The surface covered by this nanobody combines a largely hydrophobic patch of helices with neighboring loops that carry acidic side chains. It belongs to a GTP cyclohydrolase 1 type 2 homolog from Bacteroidales. All structures and binding verdicts here come from computation, not measurement.

Target: MKIKQIVSALERFAPLPLQDGFDNAGLQIGLTEAEATGALLCLDVTEAVLDEAIALGYNLVISHHPLIFKGYKSITGKDYVERCILKAIKNDIVIYSAHTNLDNAYGGVNYKIAEKIGLKNLQVLEPKENSLQDDLTQAGAGMVGELDEPETELEFLKRIKKTFEVGCVRHNRLTGREIQKVSLCGGAGAFLLPQAIRAGADVFITGEIKYHDYFGHEGDILMAEIGHYESEQYTKEIFYSIIRDLFPNFALQSSKINTNPIKYL

Starting nanobody: EVQLQESGGGLVQAGGSLRLSCAASGSSSGFLRMGWYRQAPGKQREVVAVIGLLDFKNYVDSVKGRFTISRDNAKNTVYLQMNSLKPEDTAVYYCNVKFFLGEGDSEWGKGTLVTVSS

Backbone model:
């Protein structure tokens, strides 16, 4: 089986045109006509993840975050990206990333986050047109849905902390209201706060919220920052499910390396 | 060459229930999405419910809380459980599948008639 068959399946699920304008989703390194020996799934490509792939004999690494975000005038090992590029090429490892196209895809990252929270009646916060999307399979940014039963703000935040294995949940002042309508966006999703407010959400959850983004919303909506890595860690389950379902005998493994660069004291 | 066969239609009184089935036969690369559509006489075909590869389910507003889509992957079958039926649900119901890889974008069943009497 060729690597391009796996790449094509991922692109059918999360078409590259769904990516945001700043993004560099898709093939990062390598030639997809090569026979696939196995795939390693991760959030971020690091030298340790590439060493794991080498030890397994796998020649495909699939990540959520692109390895390459900018143009390079030279590749001489000056930073971790260049060292990963060199290691991948030297070992004939193909690197593919499904990033904001997967965030925006029907059944993608924000759907998985909503599933982990236990939300029903899912709708995207900001719809996006896609020629491969059809009736009711709406692509777009963010998510809003409803809990079966309301929870207090503290009960909800504690449950989210546990579910996403968050070291520290940062949040604004509690509103004093129960949580039933939940809005979210994995990763750096604070730009969707206006859409969450317009949707009437009781809470907005994302991976990163800047200090000044908290201002002006006291009493109106609960805002919670749960960590970029933590919010997206279940993305590997999406890759696993797609590839295992379509290619049940293919060598496939989620990376055992925790690549979260942030620690808590 | 996937062929779709719907069954389970019929005549039912308002407030009643029916369960539609759509069995897929033939070889395929797998289904990106399966769905139910309906067409009332003189009207355009409309989406009713869809189920994605990862079992995410979506419904048109008029059937939320009354209809449930599900699938059995071992049987290559998609179901539509229709409860609390209303006369306005009267239509020919079609299943549609969107292929993940391979030939064509999608395939339609031949339809099954549902008539809801008042």
């Amino acid at each position: 089986m060729k690597i391009k068959q796996i790449v094509s399946a991922l692109e059918r699920f999360a078409p590259l045109p769904l990516q945001d304008g700043f993004d560099n989703a898709g093939l990062q390194i390598g030639l997809t006509e090569a026979e696939a020996t196995g795939a390693l799934l991760c959030l971020d490509v690091t030298e340790a993840v590439l060493d794991e792939a080498i030890a397994l004999g796998y020649n495909l690494v699939i990540s959520h975050h692109p390895l390459i975000f900018k143009g390079y005038k030279s590749i001489t090992g000056k930073d971790y990206v260049e060292r990963c590029i060199l290691k991948a090429i030297k070992n004939d490892i193909v690197i593919y990333s499904a990033h904001t196209n997967l965030d925006n895809a029907y059944g993608g990252v924000n759907y998985k986050i909503a599933e982990k929270i236990g939300l029903k009646n899912l709708q995207v916060l900001e719809p996006k047109e896609n020629s491969l999307q059809d009736d009711l399979t709406q692509a777009g940014a963010g998510m809003v849905g409803e809990l079966d039963e309301p929870e207090t703000e503290l009960e909800f935040l504690k449950r989210i902390k546990k579910t996403f294995e968050v070291g520290c949940v940062r949040h604004n002042r509690l509103t004093g209201r129960e949580i039933q309508k939940v809005s979210l966006c994995g990763g750096a999703g604070a730009f969707l706060l206006p859409q969450a407010i317009r949707a009437g959400a009781d809470v907005f959850i994302t991976g990163e919220i800047k200090y000044h983004d908290y201002f002006g919303h006291e009493g109106d909506i609960l805002m919670a920052e749960i960590g970029h890595y933590e919010s997206e860690q279940y993305t590997k389950e999406i890759f696993y499910s797609i590839i295992r379902d379509l290619f049940p005998n293919f060598a496939l493994q989620s990376s055992k390396i925790n690549t979260n660069p942030i620690k808590y004291l | 060459e996937v062929q779709l066969q719907e069954s389970g239609g019929g005549l039912v009184q308002a407030g009643g229930s029916l369960r539609l089935s759509c069995a897929a036969s033939g070889s395929s690369s797998g289904f990106l999405r399966m769905g139910w559509y309906r067409q009332a006489p003189g009207k355009q075909r409309e989406v009713v419910a869809v189920i994605g590869l990862l079992d995410f389910k979506n419904y048109v507003d008029s059937v939320k809380g009354r209809f449930t889509i599900s699938r059995d992957n071992a049987k290559n079958t998609v179901y539509l459980q229709m409860n609390s039926l209303k006369p306005e649900d009267t239509a020919v119901y079609y299943c549609n599948v969107k292929f993940f890889l391979g030939e064509g974008d999608s395939e339609w069943g031949k339809g099954t008639l549902v008539t809801v009497s008042s």

Numbering runs sequentially along each chain, without an antibody scheme. Each round makes swaps in the nanobody and compares the result with the working design, the best so far.

The first round tries Leu54 to Thr, Lys98 to Ile and Leu101 to Phe. Leu101 rests on the target's Ala9, while the other two only graze the surface. The variant is predicted to reduce binding, so the starting design stays. Phe101 still meets Ala9, and Thr54 and Ile98 graze fewer residues, changes too small to explain the loss.

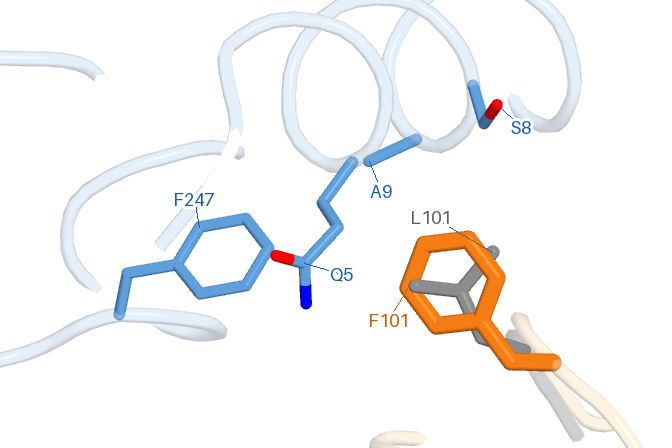
Leu101 to Phe near target Gln5, Ala9 and Phe247, with the old side chain gray, the new one orange and the target blue. Throughout, dashed lines are the polar contacts of just the one model drawn; a bond that most other predictions lack is treated as absent in the text.

Next come Arg33 to His and Phe100 to Leu. Arg33 forms a salt bridge with the target's Asp134, and Phe100 lies against its Ala9, Arg12, Phe13, Ile242 and Leu246. With both swaps, the binder is expected to attach more firmly, and it becomes the working design. His33 meets Thr137, while Leu100 keeps Arg12, Phe13 and Leu246. The binder's Leu54 and Leu101 gain hydrophobic contacts, so a smaller residue at 100 may let its neighbors settle.

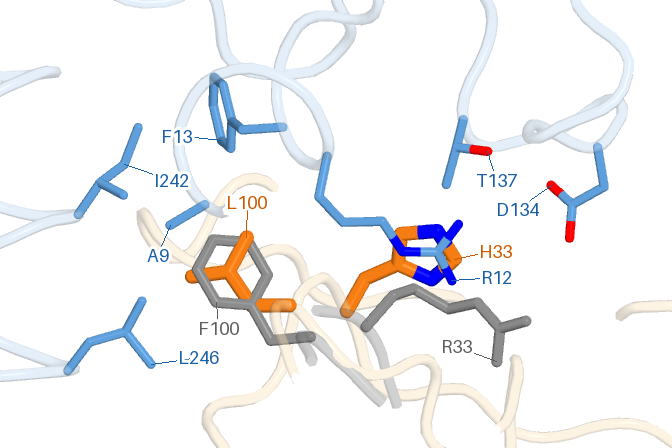
Phe100 to Leu and Arg33 to His, with target Arg12, Phe13, Asp134, Thr137 and Leu246.

His33 to Arg, Leu53 to Ala and Phe56 to Tyr follow. His33 touches the target's Thr137, Leu53 its Phe13 and Ile242, and Phe56 its Tyr106, Gly107, Tyr111, Glu115 and Leu122. The result is a tighter predicted binder, and all three swaps carry forward. Arg33 pairs with Asp135, Ala53 merely brushes Phe13, and Tyr56 hydrogen-bonds to Glu115 and the Tyr111 backbone. The polar gains may outweigh the lost packing.

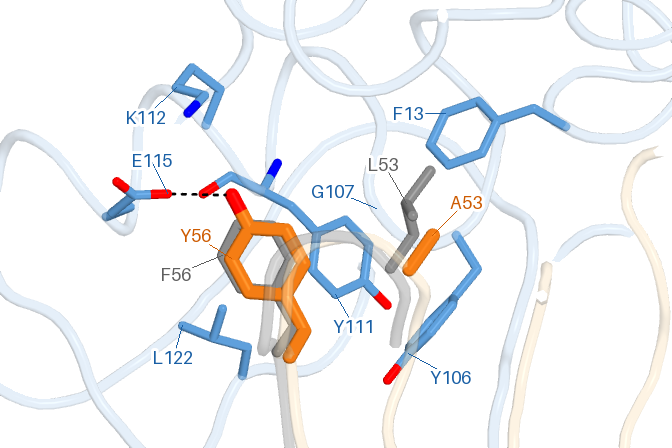
Phe56 to Tyr and Leu53 to Ala, with target Phe13, Tyr106, Tyr111 and Glu115.

Arg33 to Gln and Tyr56 to Phe then probe that salt bridge and those hydrogen bonds. The computed change is about neutral, and the working design stands. Gln33 makes little contact, but Phe56 packs against the target's Glu115 and Leu122, and the binder's Tyr37 hydrogen-bonds to target Asp134. These polar links seem replaceable.

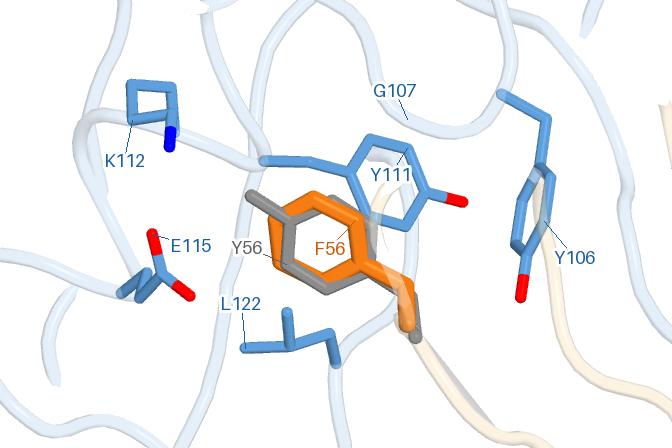
Tyr56 to Phe, with target Tyr111, Glu115 and Leu122.

Another round combines Arg33 to Lys, Leu100 to Tyr and Gly102 to Tyr. The old residues meet, respectively, the target's Asp135, its Phe13 and Leu246, and its Arg12. Put simply, this binder is predicted to stick less tightly and is set aside. Lys33 keeps the salt bridge and Tyr102 the backbone hydrogen bond, while Tyr100 trades Phe13 for Ile242 and a backbone bond to Arg12. The binder's Leu54 leaves target Ile238, perhaps because the added bulk changes the fit.

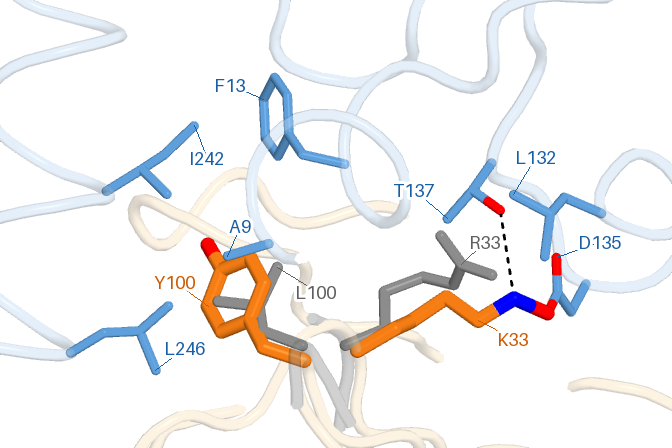
Leu100 to Tyr and Arg33 to Lys, with target Phe13, Asp135, Ile242 and Leu246.

Now take Gly52 to Asp, Lys98 to Ile and Gly102 to Pro. Gly52 and Lys98 skim the target's Tyr106 and Asp135, and Gly102 bonds to its Arg12 through the backbone. The modelled effect is detrimental, so nothing is kept. Asp52 packs against Tyr106, but the binder's Tyr56 and Asn58 lose their hydrogen bonds to it. Ile98 makes only light contact, and Pro102 gives up Arg12 for Ser8. The lost bonds may account for the decline.

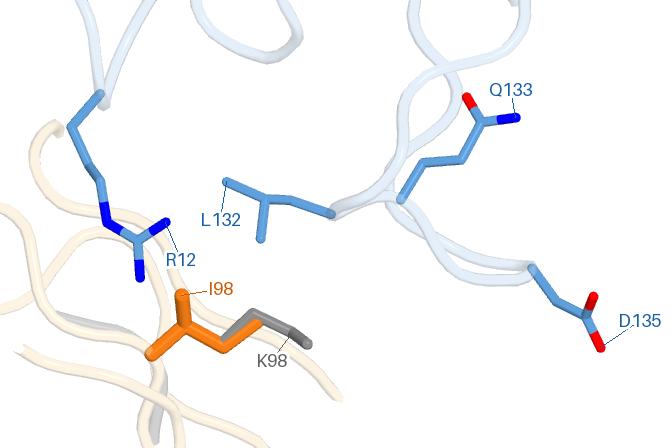
Lys98 to Ile, with target Arg12, Leu132 and Asp135.

Leu54 to Asp and Asn58 to Tyr come next. Leu54 leans on the target's Ile238, while Asn58 hydrogen-bonds to its Tyr106 and touches Leu136. Predicted binding falls sharply, and the pair is dropped. No reliable bound arrangement emerges, leaving the cause uncertain, though a charge is a poor match for isoleucine.

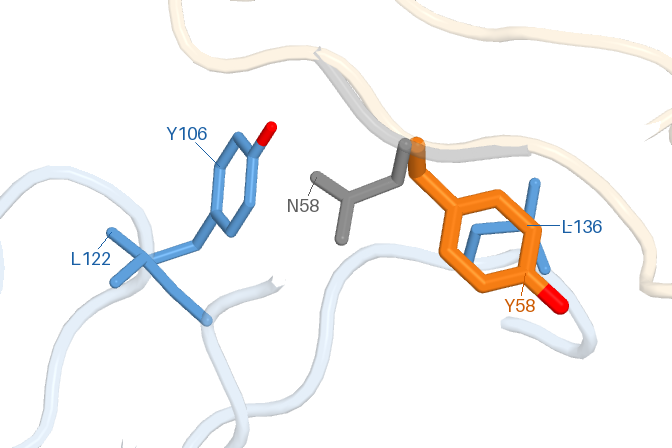
Asn58 to Tyr, laid onto the earlier design's pose, with target Tyr106, Leu122 and Leu136.

The following round brings Arg33 to Gln, Gly52 to Phe and Tyr56 to Trp. Arg33 pairs with the target's Asp135, Gly52 barely reaches its Tyr106, and Tyr56 bonds to Tyr106, Tyr111 and Glu115. This binder is expected to hold on more firmly and becomes the working design. Gln33 hydrogen-bonds to Asp134, Phe52 spans Phe13 and Tyr106, and Trp56 covers Tyr106, Gly107, Tyr111, Glu115 and Leu122. Broader aromatic packing plausibly helps, though no swap is tested alone.

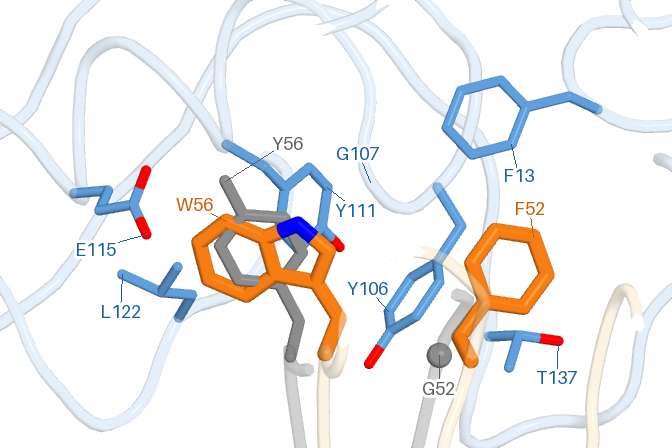
Tyr56 to Trp and Gly52 to Phe, with target Phe13, Tyr106, Tyr111 and Leu122.

Phe52 to Gln, Trp56 to Tyr and Gly102 to Pro alter both of those rings and the backbone link to target Arg12. They yield a looser predicted binder and are discarded. Gln52 and Tyr56 add hydrogen bonds, but Tyr56 misses the target's Leu122, Pro102 loses Arg12, and the binder's Ala53 and Leu54 shed contacts. The new bonds apparently cannot compensate.

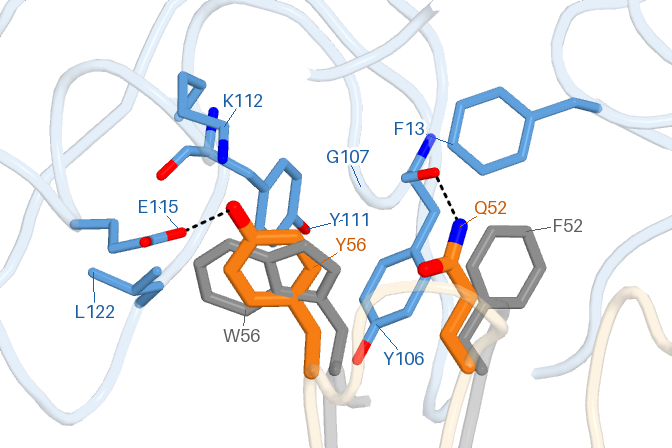
Trp56 to Tyr and Phe52 to Gln, with target Phe13, Tyr106, Tyr111 and Glu115.

Then come Trp56 to Met and Lys98 to Gly. Trp56 covers the patch around the target's Tyr111, and Lys98 now forms a salt bridge with its Asp134. The prediction is a large setback, leaving the working design in place. Met56 misses Glu115 and Leu122, Gly98 cannot form the bridge, and the binder's Leu100 and Leu101 leave target Leu246. Losses at several anchors probably add up.

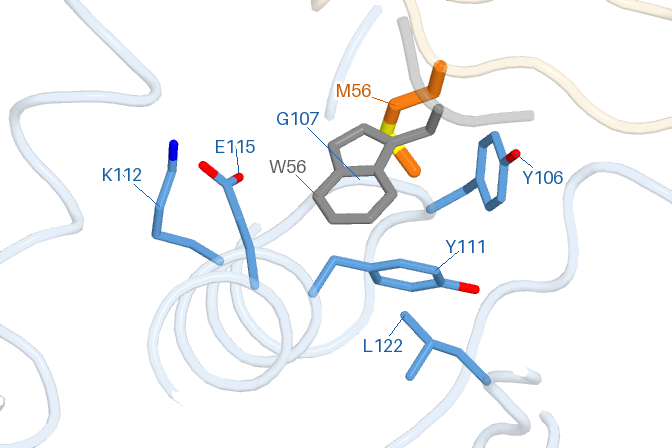
Trp56 to Met, with target Tyr106, Tyr111, Glu115 and Leu122.

The next swaps are Leu32 to Tyr, Val50 to His and Leu100 to Ile. Leu32 touches the target's Arg12 and Phe13, Val50 its Leu136, and Leu100 its Ala9 and Leu246. This binder is predicted to stick far less tightly and is not kept. His50 hydrogen-bonds to Asp134 and Ile100 to Ser8 and Arg12, but Tyr32 loses Phe13, and binder residues 54, 56 and 101 each lose a contact. Disturbed packing may again outweigh new bonds.

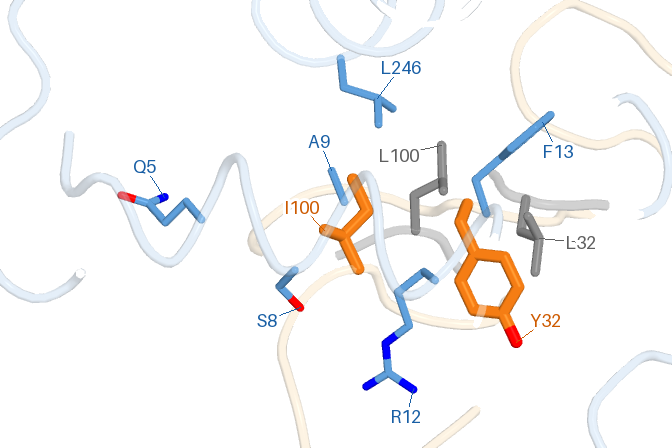
Leu100 to Ile and Leu32 to Tyr, with target Ser8, Arg12, Phe13 and Leu246.

Leu54 to Phe, Phe99 to Met and Leu100 to Ser follow. Leu54 sits on the target's Ile238, Ser241 and Ile242, the Phe99 backbone bonds to its Arg12, and Leu100 meets Ala9 and Leu246. The computed effect is strongly detrimental, so the swaps are dropped. Without a trustworthy pose, crowding at 54 and lost hydrophobic contact at 100 remain guesses.

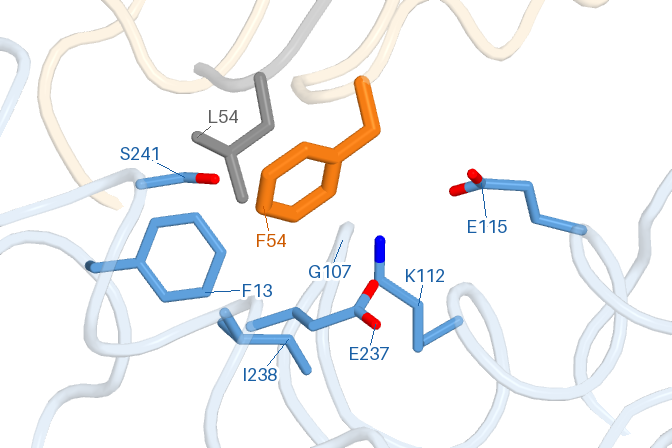
Leu54 to Phe, with target Phe13, Ile238 and Ser241.

Consider next Gly30 to Phe, Lys98 to Tyr and Leu101 to Phe. Gly30 brushes the target's Leu246, Lys98 pairs with its Asp134, and Leu101 touches Gln5, Leu246 and Phe247. Predicted binding drops steeply, and the working design holds. Phe30 packs against Asp245 and Leu246, and Phe101 keeps the same partners, but Tyr98 has no stable contact. The missing salt bridge is a plausible cause.

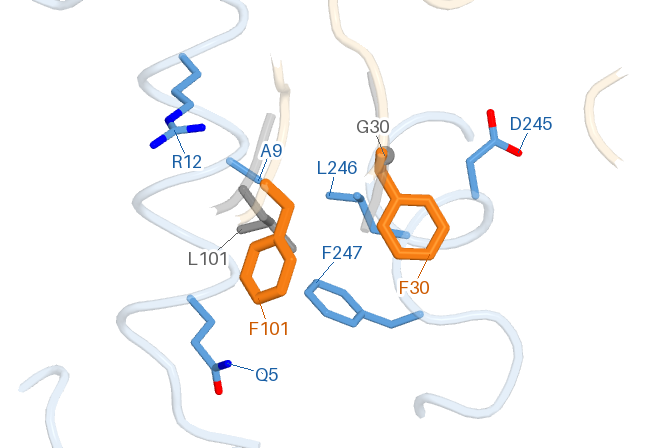
Leu101 to Phe and Gly30 to Phe, with target Gln5, Asp245, Leu246 and Phe247.

A further round tries Asp55 to Gly, Trp56 to Phe and Lys98 to Phe. Asp55 has no lasting partner, Trp56 covers the target's Tyr111 patch, and Lys98 holds its Asp134. The binder is expected to attach far less firmly and is set aside. Its pose shifts, and none of the new residues keeps a steady contact. Phe56 fitted in earlier designs, so the other swaps or the combination may be responsible.

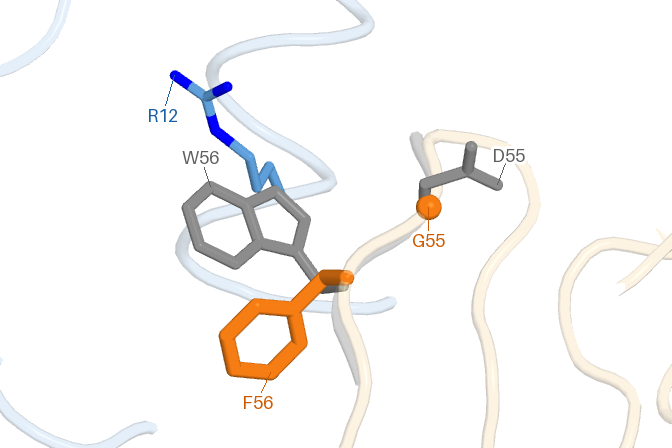
Trp56 to Phe and Asp55 to Gly, with the old binder laid onto the new pose and target Arg12 drawn.

The best design overall comes from round eight. It differs from the start by Arg33 to Gln, Gly52 to Phe, Leu53 to Ala, Phe56 to Trp and Phe100 to Leu, and is predicted to bind far better, with a confidently modelled interface.

Final nanobody: EVQLQESGGGLVQAGGSLRLSCAASGSSSGFLQMGWYRQAPGKQREVVAVIFALDWKNYVDSVKGRFTISRDNAKNTVYLQMNSLKPEDTAVYYCNVKFLLGEGDSEWGKGTLVTVSS

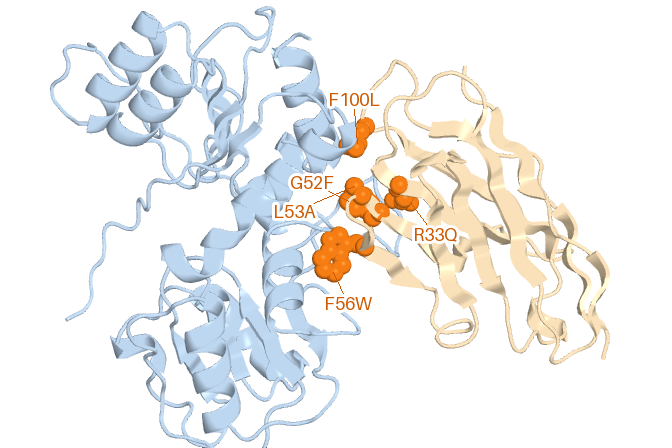
The whole final complex, target pale blue and binder pale orange, with side chains that differ from the start as orange spheres.

Against this target, the predictions favor aromatic rings at binder positions 52 and 56: Phe between the target's Phe13 and Tyr106, and Trp across its Tyr111 patch. They favor leucines at 32, 54, 100 and 101 over the hydrophobic surface from target Phe13 to Ile238 and Phe247, while Ala suffices at 53. The target's Asp134 suits polar partners, here binder Gln33, Tyr37 and Lys98, and its Arg12 takes backbone bonds from binder positions 99 and 102.

Because swaps always come in groups, the cautions are tentative. The predictions argue against replacing the binder's Lys98 or Gly102, putting polar or bulkier residues in place of its Leu54, and giving up hydrophobic packing for extra hydrogen bonds.